User: A histidine on a loop marks the site on this target, a member of the cysteine-rich secretory protein family from Demequina. The binder is a 91-residue minibinder.

Target sequence: MLRRLAGLVATAALLAGCSSTPPPPDELAQEMFDLANEERVAQGVEPVEWSDCLEEKAADRAEPFIDDPDLEHETLMSSCHEGAKAGENLARSNLSAAEVVEAWMNSAGHRANLLDADFTIGAVTCVLADPGPEGEDSGMRACSFLYEGESPE

Starting binder: MDREKLKRKLAEVVSRFADPNDPDPGYGVLSVSPPGDGIHVQARPDSSGKKLVVKVWLDGTPPDDPDVVEIDDFKEKSVEELVEIVLDHLD

Predicted starting complex, target first:
């Protein structure tokens, strides 16, 4: 159908713009985890295994940013893996999982954590951020991706 | 204190931030922490992105009382220079 290329482009752009709210926090977190592991495999690094222990810790790490847009890392200690190495990537946005992972890959510090071969376990927790007065979903998410593993000596 | 072990851990954490081409290095944290009596180190840029904040816990240091070293112009320094600055601060 030669409805002109302009009509096809406008339709595609409108459809892409109609889904402005990110997935529910649990789905967003799982998508970030899966995409991060895809990047690890693409770069020749073993995927990390999901850790329920780290998921609970990541929830605590994300909670301060529910109402605070200024992302700052608090002191991080290895707590779920005996190997004494830990890392964290934070995000606060209304972006998709793919957009967040792409942003982490374009930041040397975030990329270095995401691709570190010493990490063997990980987890992501996302929470609703900037909720409305009745707890309404504003589309903002605060997420922590925690990694743990063994530092080579 | 095992100075060579401290140097290796410092090099590991600061090397992630010594990339002069990274426009936004500020949101990742690498921490290397042995259980028990170990050396724990962290490095992250400050909120301006212009200072690297390096925290060091030596054996027995409480979690809320690290040695803190702030390094200006850190993207202009090599990993070796960053490590040396931190070590000089710690004596």
């Amino acid at each position: 159908m030669l409805r002109r290329l302009a009509g096809l482009v406008a339709t595609a752009a409108l459809l892409a713009g109609c889904s402005s709210t990110p997935p529910p926090p649990d789905e967003l977190a799982q998508e970030m985890f899966d995409l991060a592991n895809e990047e690890r495999v693409a770069q020749g690094v073993e995927p990390v295994e999901w850790s329920d222990c780290l998921e609970e810790k990541a929830a605590d790490r994300a909670e301060p940013f529910i109402d605070d847009p200024d992302l700052e890392h608090e002191t991080l200690m290895s707590s779920c893996h005996e190997g004494a190495k830990a890392g964290e990537n934070l995000a606060r946005s209304n972006l998709s999982a793919a957009e967040v992972v792409e942003a982490w890959m374009n930041s040397a510090g975030h990329r270095a954590n995401l691709l570190d071969a010493d990490f063997t376990i990980g987890a992501v927790t996302c929470v609703l951020a900037d909720p409305g007065p009745e707890g309404e979903d504003s589309g903002m998410r605060a997420c922590s991706f925690l990694y743990e593993g063994e530092s080579p000596e | 204190m095992d100075r060579e072990k401290l140097k290796r851990k410092l090099a590991e954490v600061v090397s992630r931030f010594a990339d002069p081409n990274d426009p936004d290095p500020g949101y990742g944290v690498l921490s290397v922490s042995p259980p028990g009596d170990g050396i724990h180190v962290q490095a992250r840029p400050d909120s301006s992105g212009k200072k690297l904040v390096v925290k060091v816990w030596l054996d027995g240091t409480p979690p809320d009382d690290p040695d803190v070293v702030e390094i200006d112009d850190f993207k202009e320094k090599s990993v070796e220079e960053l490590v040396e600055i931190v070590l000089d601060h710690l004596d």

How should I read the comparisons?

Advisor: Structures and binding effects here are model predictions, and experiments might disagree. Each mutant is built on and compared with the incumbent, the best design so far. Mutated residues are the binder's, and the partners they touch are the target's.

User: What about tyrosine in place of Glu12, with valine in place of Leu30?

Advisor: The starting binder has no reliably placed complex, so their contacts are unknown. The mutant scores below it and is just as uncertainly placed, leaving no structural explanation.

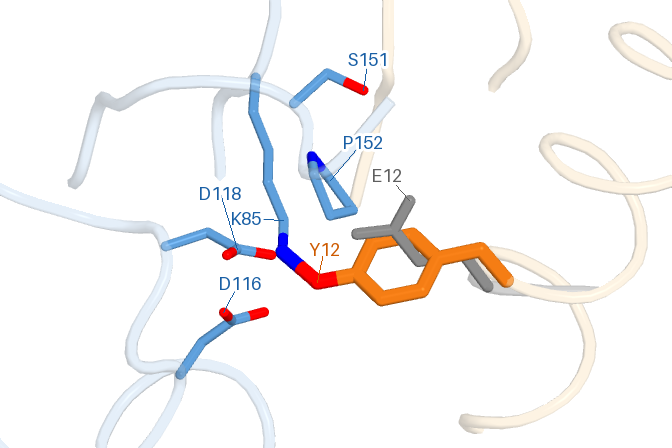
Tyrosine in place of Glu12 near target Lys85 and Asp116, with the old side chain gray, the new orange and target residues blue. Dashes in these pictures mark polar contacts in a single prediction; the description keeps to bonds found in a majority of the models.

User: And phenylalanine in place of Tyr27, a loop residue whose partners are also unknown?

Advisor: The calculation disfavors it. The ring loses its hydroxyl, but with the docking still unsettled, contacts cannot say why that matters.

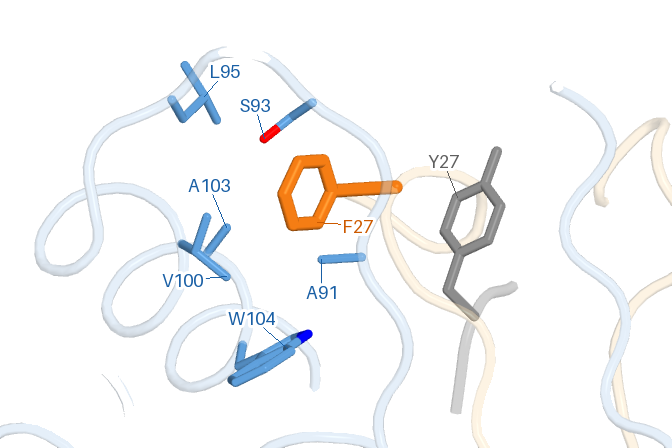
Phenylalanine in place of Tyr27, overlaid near target Ala91, Ala103 and Trp104.

User: What about alanine in place of Val29 and serine in place of Arg44, on the first and second strands?

Advisor: Neither has known contacts beforehand. The pair scores above the start and becomes the incumbent, now with a defined pose. Ala29 nestles against target Gly109 and His110 and hydrogen-bonds to His73 through its backbone, while Ser44 rests on His73. Smaller side chains may let the sheet approach, though neither mutation can be credited separately.

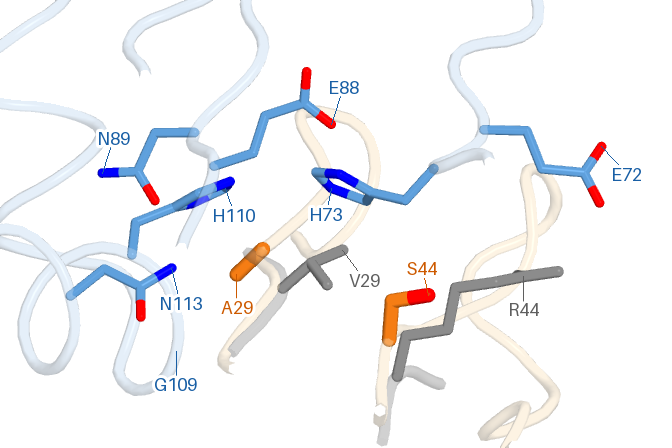
Alanine in place of Val29 and serine in place of Arg44, with target His73, Gly109 and His110.

User: Trp57, on the third strand, lies against target Thr75 and Met77. What does phenylalanine in its place do?

Advisor: It is strongly favored by the calculation and is kept. Phe57 stays on Thr75, while binder Gly28 gains a backbone hydrogen bond with target Leu90 and binder Ser47 bonds to Glu72. The smaller ring probably lets the whole sheet seat better.

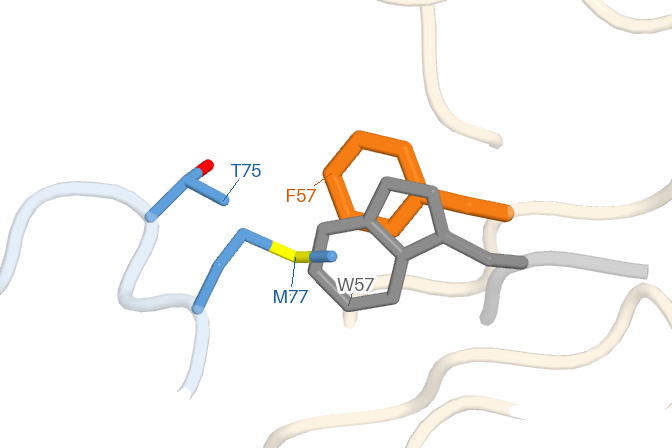
Phenylalanine in place of Trp57, beside target Thr75 and Met77.

User: How about methionine in place of Tyr27 and lysine in place of Pro35? In their loops, Tyr27 touches Leu71, and Pro35 touches Met77 and Gly83.

Advisor: This mutant scores above the incumbent and replaces it. Met27 reaches Ala91, Ala103, Trp104 and His110, a largely nonpolar patch that may suit a flexible chain. Lys35 hydrogen-bonds to the backbone from Leu76 to Ser78 and pairs backbones with Gly83, using an amide hydrogen that proline lacks. Either mutation could be responsible.

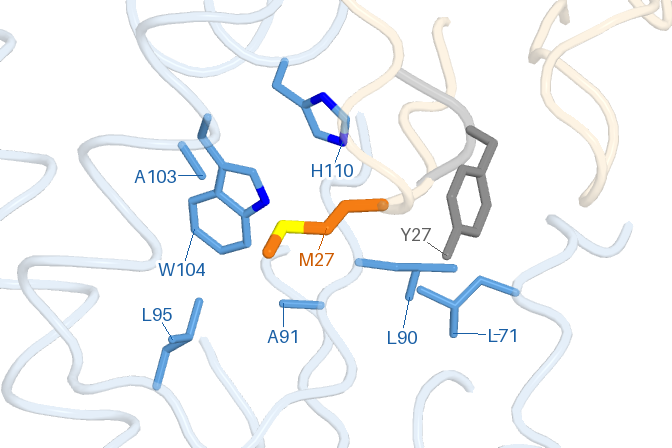
Methionine in place of Tyr27, overlaid near target Leu71, Ala103, Trp104 and His110.

User: Consider isoleucine in place of Val32 and glutamate in place of Ser44. Val32 touches Leu76 and Ala86, pairing backbones with the latter, and Ser44 touches His73.

Advisor: Together they are computed to be unfavorable. The binder shifts, and Ile32 trades its strand pairing for contact with Ser151, while Glu44 remains on His73. Added bulk at either position may displace the strand.

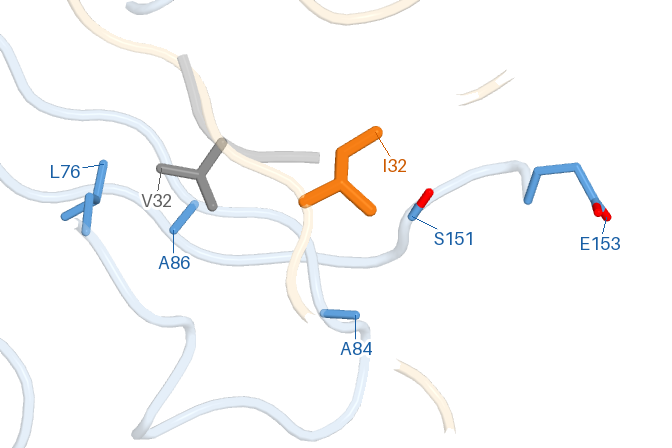
Isoleucine in place of Val32, with target Leu76, Ala86 and Ser151.

User: And glutamate in place of Pro63, a loop residue resting on Met77?

Advisor: That scores below the incumbent. Glu63 finds no lasting partner, although binder Pro62 now meets Met77. A charged group is presumably a poor cover for methionine.

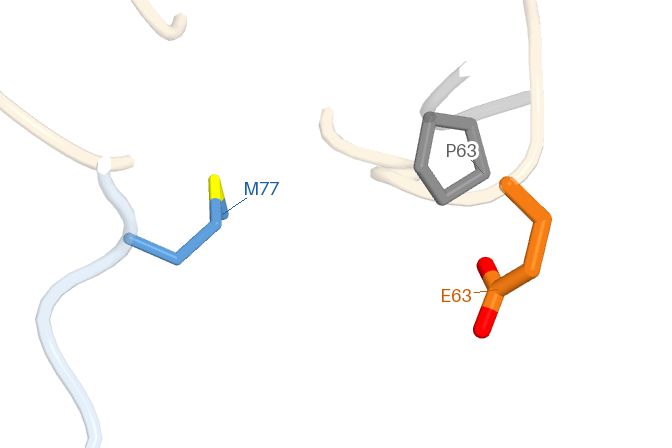
Glutamate in place of Pro63, near target Met77.

User: What about glutamate in place of Lys35, which bonds to Gly83 and the backbone from Leu76 to Ser78?

Advisor: The two score about level, so lysine stays. Glu35 keeps the backbone bond and packing with Gly83 but loses the rest. This suggests that the main chain matters more here than the charge.

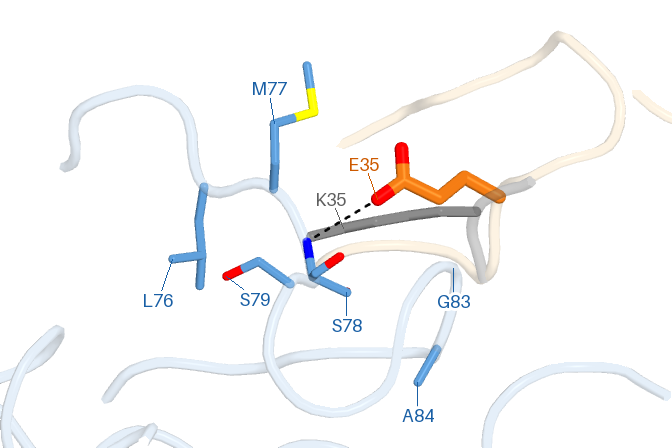
Glutamate in place of Lys35, with target Leu76, Met77, Ser78 and Gly83.

User: Suppose we put isoleucine in place of Ala29 and histidine in place of Asp46. Ala29 meets His73, Gly109 and His110, while Asp46, in a loop, has no stable partner.

Advisor: The mutant scores far below the incumbent. The pose moves, with Ile29 taking the contacts to Leu76, Glu88 and Asn113 normally made by binder Leu30, and His46 only grazing Glu72. The strand seems to slip out of register, plausibly because isoleucine cannot fit against Gly109, though His46 may contribute.

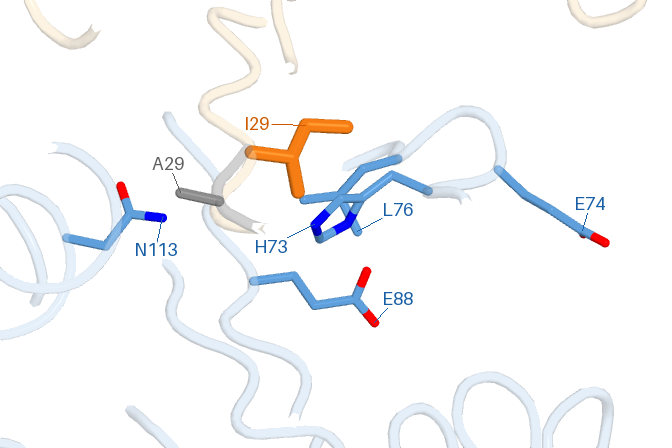
Isoleucine in place of Ala29, overlaid near target His73, Leu76 and Glu88.

User: How does tyrosine in place of Ser33 fare? That loop serine just brushes Ala84 and Lys85.

Advisor: It is disfavored by the calculation. The ring only skims Lys85, and binder Arg16 loses its bond to the Ala112 backbone. Perhaps the bulk disturbs the fit without finding a pocket.

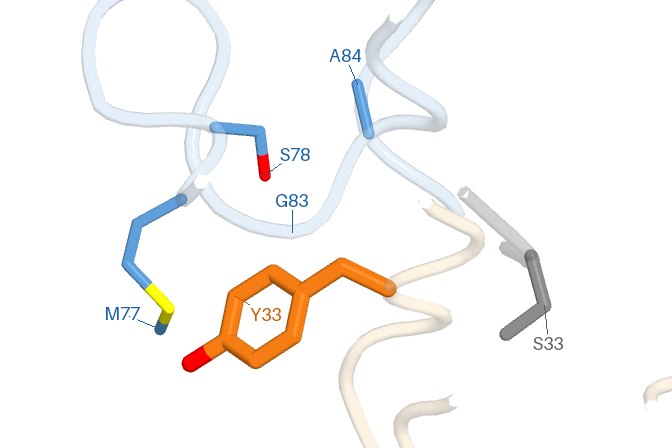
Tyrosine in place of Ser33, overlaid near target Gly83 and Ala84.

User: What of phenylalanine in place of Arg16 and threonine in place of Gln42?

Advisor: Arg16, on the first helix, lies near Lys85, hydrogen-bonds to the backbone at Gly109 and Ala112, and forms a salt bridge with Asp116. Gln42, on the second strand, touches Thr75 and bonds to the Leu76 backbone. The pair is computed to be highly unfavorable. Phe16 merely rests on Ala112 and Thr42 hardly reaches Leu76, so lost polar contacts at both positions are a likely cause.

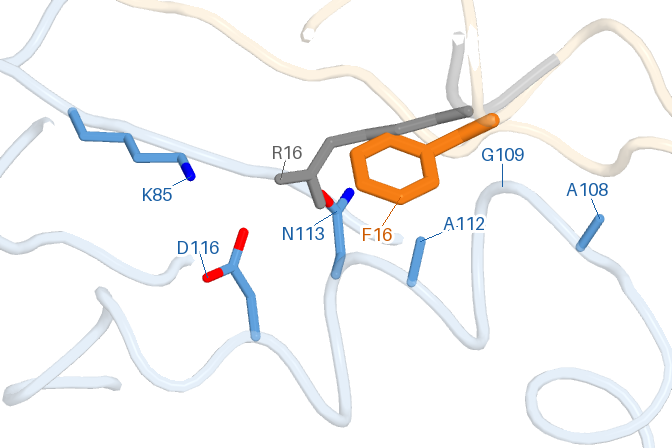
Phenylalanine in place of Arg16, with target Gly109, Ala112 and Asp116.

User: And glutamate in place of Pro34, which sits in a loop against Lys85 and Ser151?

Advisor: This one scores below the incumbent. Glu34 makes only glancing contact with Ala84 and no salt bridge with Lys85. Proline's packing and rigidity probably help hold this loop.

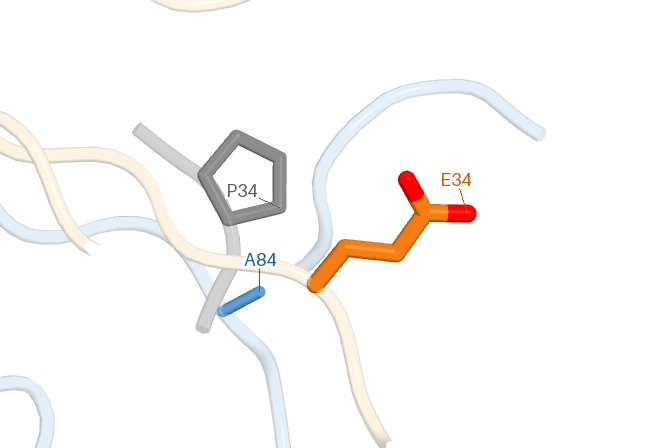
Glutamate in place of Pro34, overlaid near target Ala84.

User: What happens with threonine in place of Arg16 and tyrosine in place of Leu30?

Advisor: Arg16 has its links to Gly109, Ala112 and Asp116. Leu30 touches His73, Leu76 and Glu88, and its backbone bonds to Glu88 and Asn113. The calculation heavily disfavors the mutant. Thr16 retains only packing on Ala112, and Tyr30 lies on Lys85 instead. Losing both the salt bridge and the strand pairing may explain it, in unknown shares.

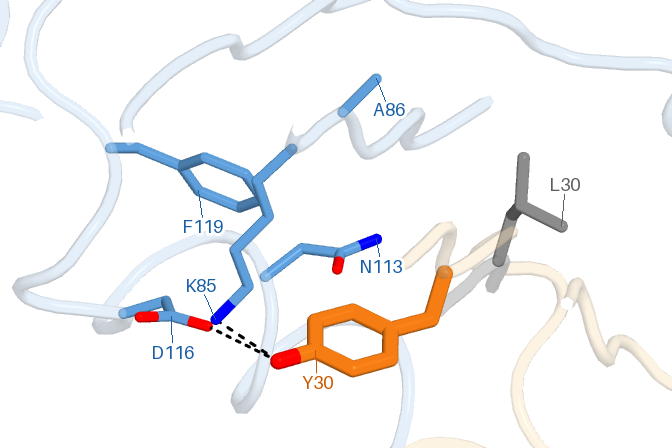
Tyrosine in place of Leu30, overlaid near target Lys85, Ala86 and Asn113.

User: How about leucine in place of Ala29, which meets His73, Gly109 and His110, with glutamine in place of Phe57, which covers Thr75 and Met77 in the incumbent?

Advisor: They are computed to be unfavorable. Leu29 has only faint contact with His73, Glu88 and Asn113, and Gln57 with Thr75. Crowding at position 29 would fit the isoleucine result, but losing the ring could matter too.

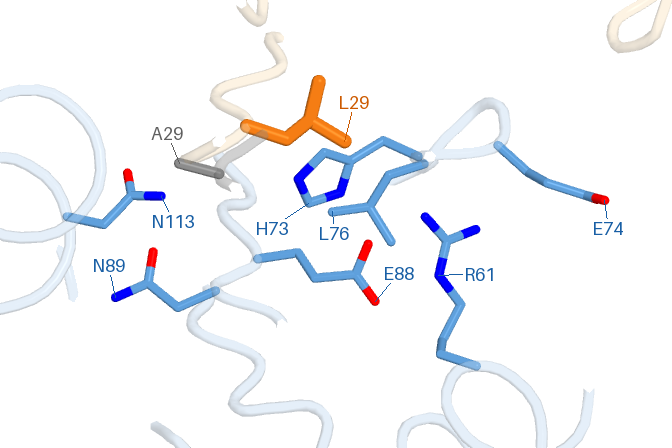
Leucine in place of Ala29, with target His73, Glu88 and Asn113.

User: What about phenylalanine in place of Ser31 and lysine in place of His40? On their strands, Ser31 grazes Ala86 and His40 touches Met77.

Advisor: The calculation favors this mutant, making it the incumbent. Phe31 settles against Lys85 and Phe119, while Lys40 scarcely meets Leu76. Binder Asp19 gains a salt bridge with Arg111, as binder Glu12 loses one with Lys85. The new aromatic packing is a plausible reason, but neither mutation appears alone.

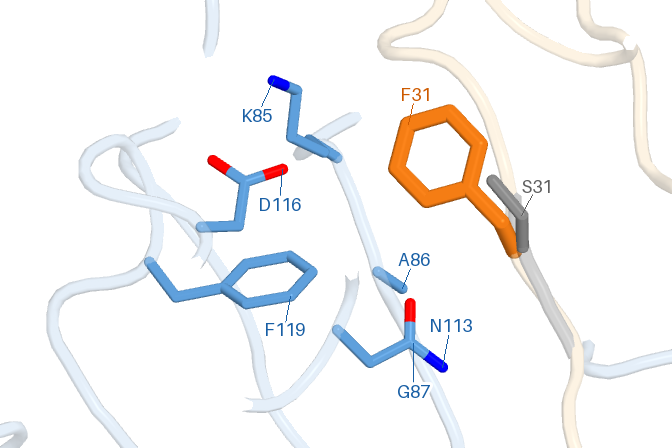
Phenylalanine in place of Ser31, with target Lys85, Ala86 and Phe119.

User: Then glutamate in place of Phe31, which lies on Lys85 and Phe119, plus tyrosine in place of Ser33, which brushes Ala84 and Lys85?

Advisor: That scores far below the incumbent. Glu31 turns to Leu76, Tyr33 skims Ala84, and binder Gly28 loses its bonds to His73 and Leu90. Giving up the ring probably hurts, although Tyr33 alone is also disfavored in the earlier background.

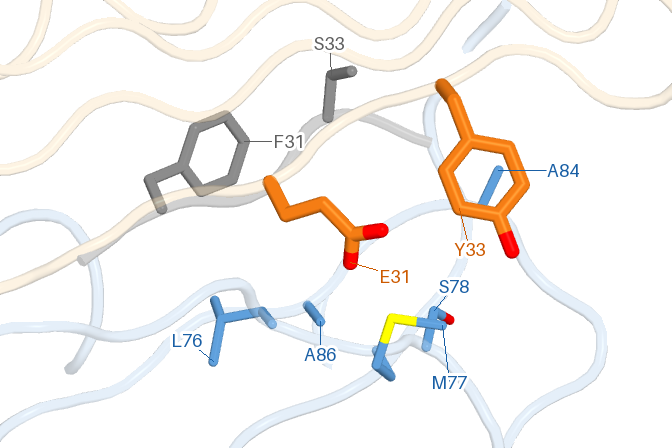
Glutamate in place of Phe31 and tyrosine in place of Ser33, overlaid near target Leu76, Ala84 and Ala86.

User: What about glycine in place of Met27 and proline in place of Lys35? By now Met27's steady contact is a backbone bond to His110, and Lys35 pairs with Gly83.

Advisor: The combination is disfavored by the calculation. The binder shifts, Gly27 only brushes Ser107, Gly109 and His110, and Pro35 loses touch with the target. Both backbone bonds disappear, which may account for the drop.

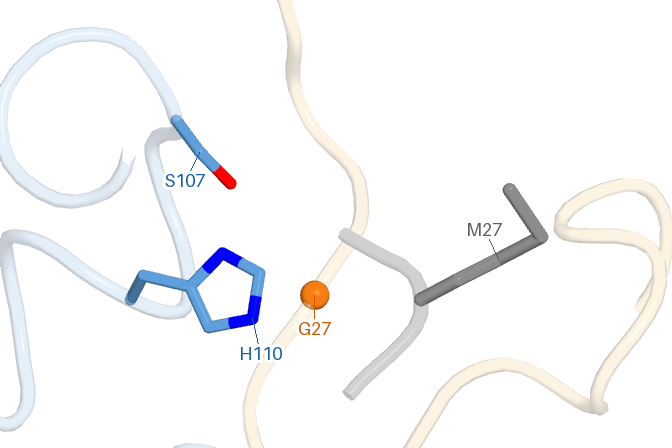
Glycine in place of Met27, with target Ser107 and His110.

User: And glycine in place of Met27 alone, at that same His110 contact?

Advisor: It is computed to be very unfavorable. Gly27 hardly meets His110, and binder Asp24 and Ala29 lose hydrogen bonds to Ser107 and His110. Methionine may steady a loop that glycine leaves too flexible. The contacts do not explain why the drop is milder alongside Pro35.

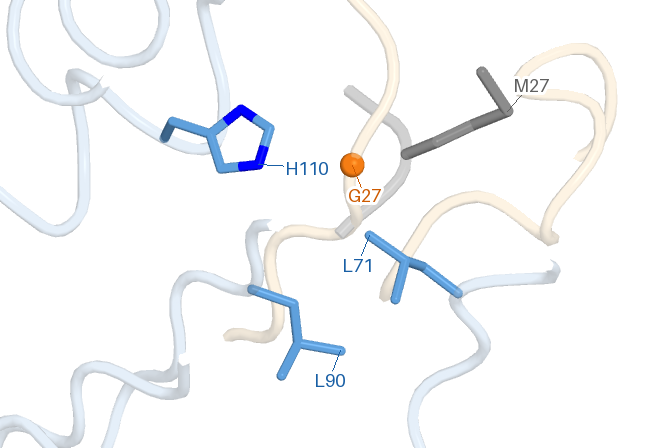
Glycine in place of Met27, with target Leu71, Leu90 and His110.

User: Which design comes out best overall?

Advisor: The one carrying Met27, Ala29, Phe31, Lys35, Lys40, Ser44 and Phe57. It scores far above the start, with a confidently predicted interface.

Final binder: MDREKLKRKLAEVVSRFADPNDPDPGMGALFVSPKGDGIKVQASPDSSGKKLVVKVFLDGTPPDDPDVVEIDDFKEKSVEELVEIVLDHLD

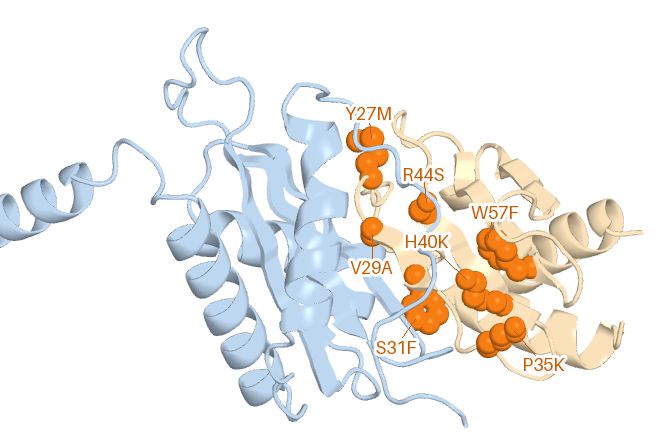
The final complex, with the target pale blue, the binder pale orange and side chains that differ from the start as orange spheres.

User: So what does this target want from a binder?

Advisor: The predictions favor a strand that extends the target's sheet, with binder Gly28, Leu30 and Val32 pairing with target Leu90, Glu88 and Ala86. They favor small side chains at binder positions 29 and 44 near the target histidines, methionine over glycine at 27, and a free backbone amide at 35 for target Gly83.

Around that strand, they favor phenylalanine at 31 against target Phe119, phenylalanine over tryptophan at 57 against Thr75, and prolines at 34 and 63. Binder Arg16 and Gln42 supply polar links to target Asp116 and Leu76.

They disfavor added bulk at 29, 30, 32 and 33, glutamate at 31, 34 or 63, and loss of Arg16. Many of these preferences rest on paired mutations, so their individual weights remain uncertain.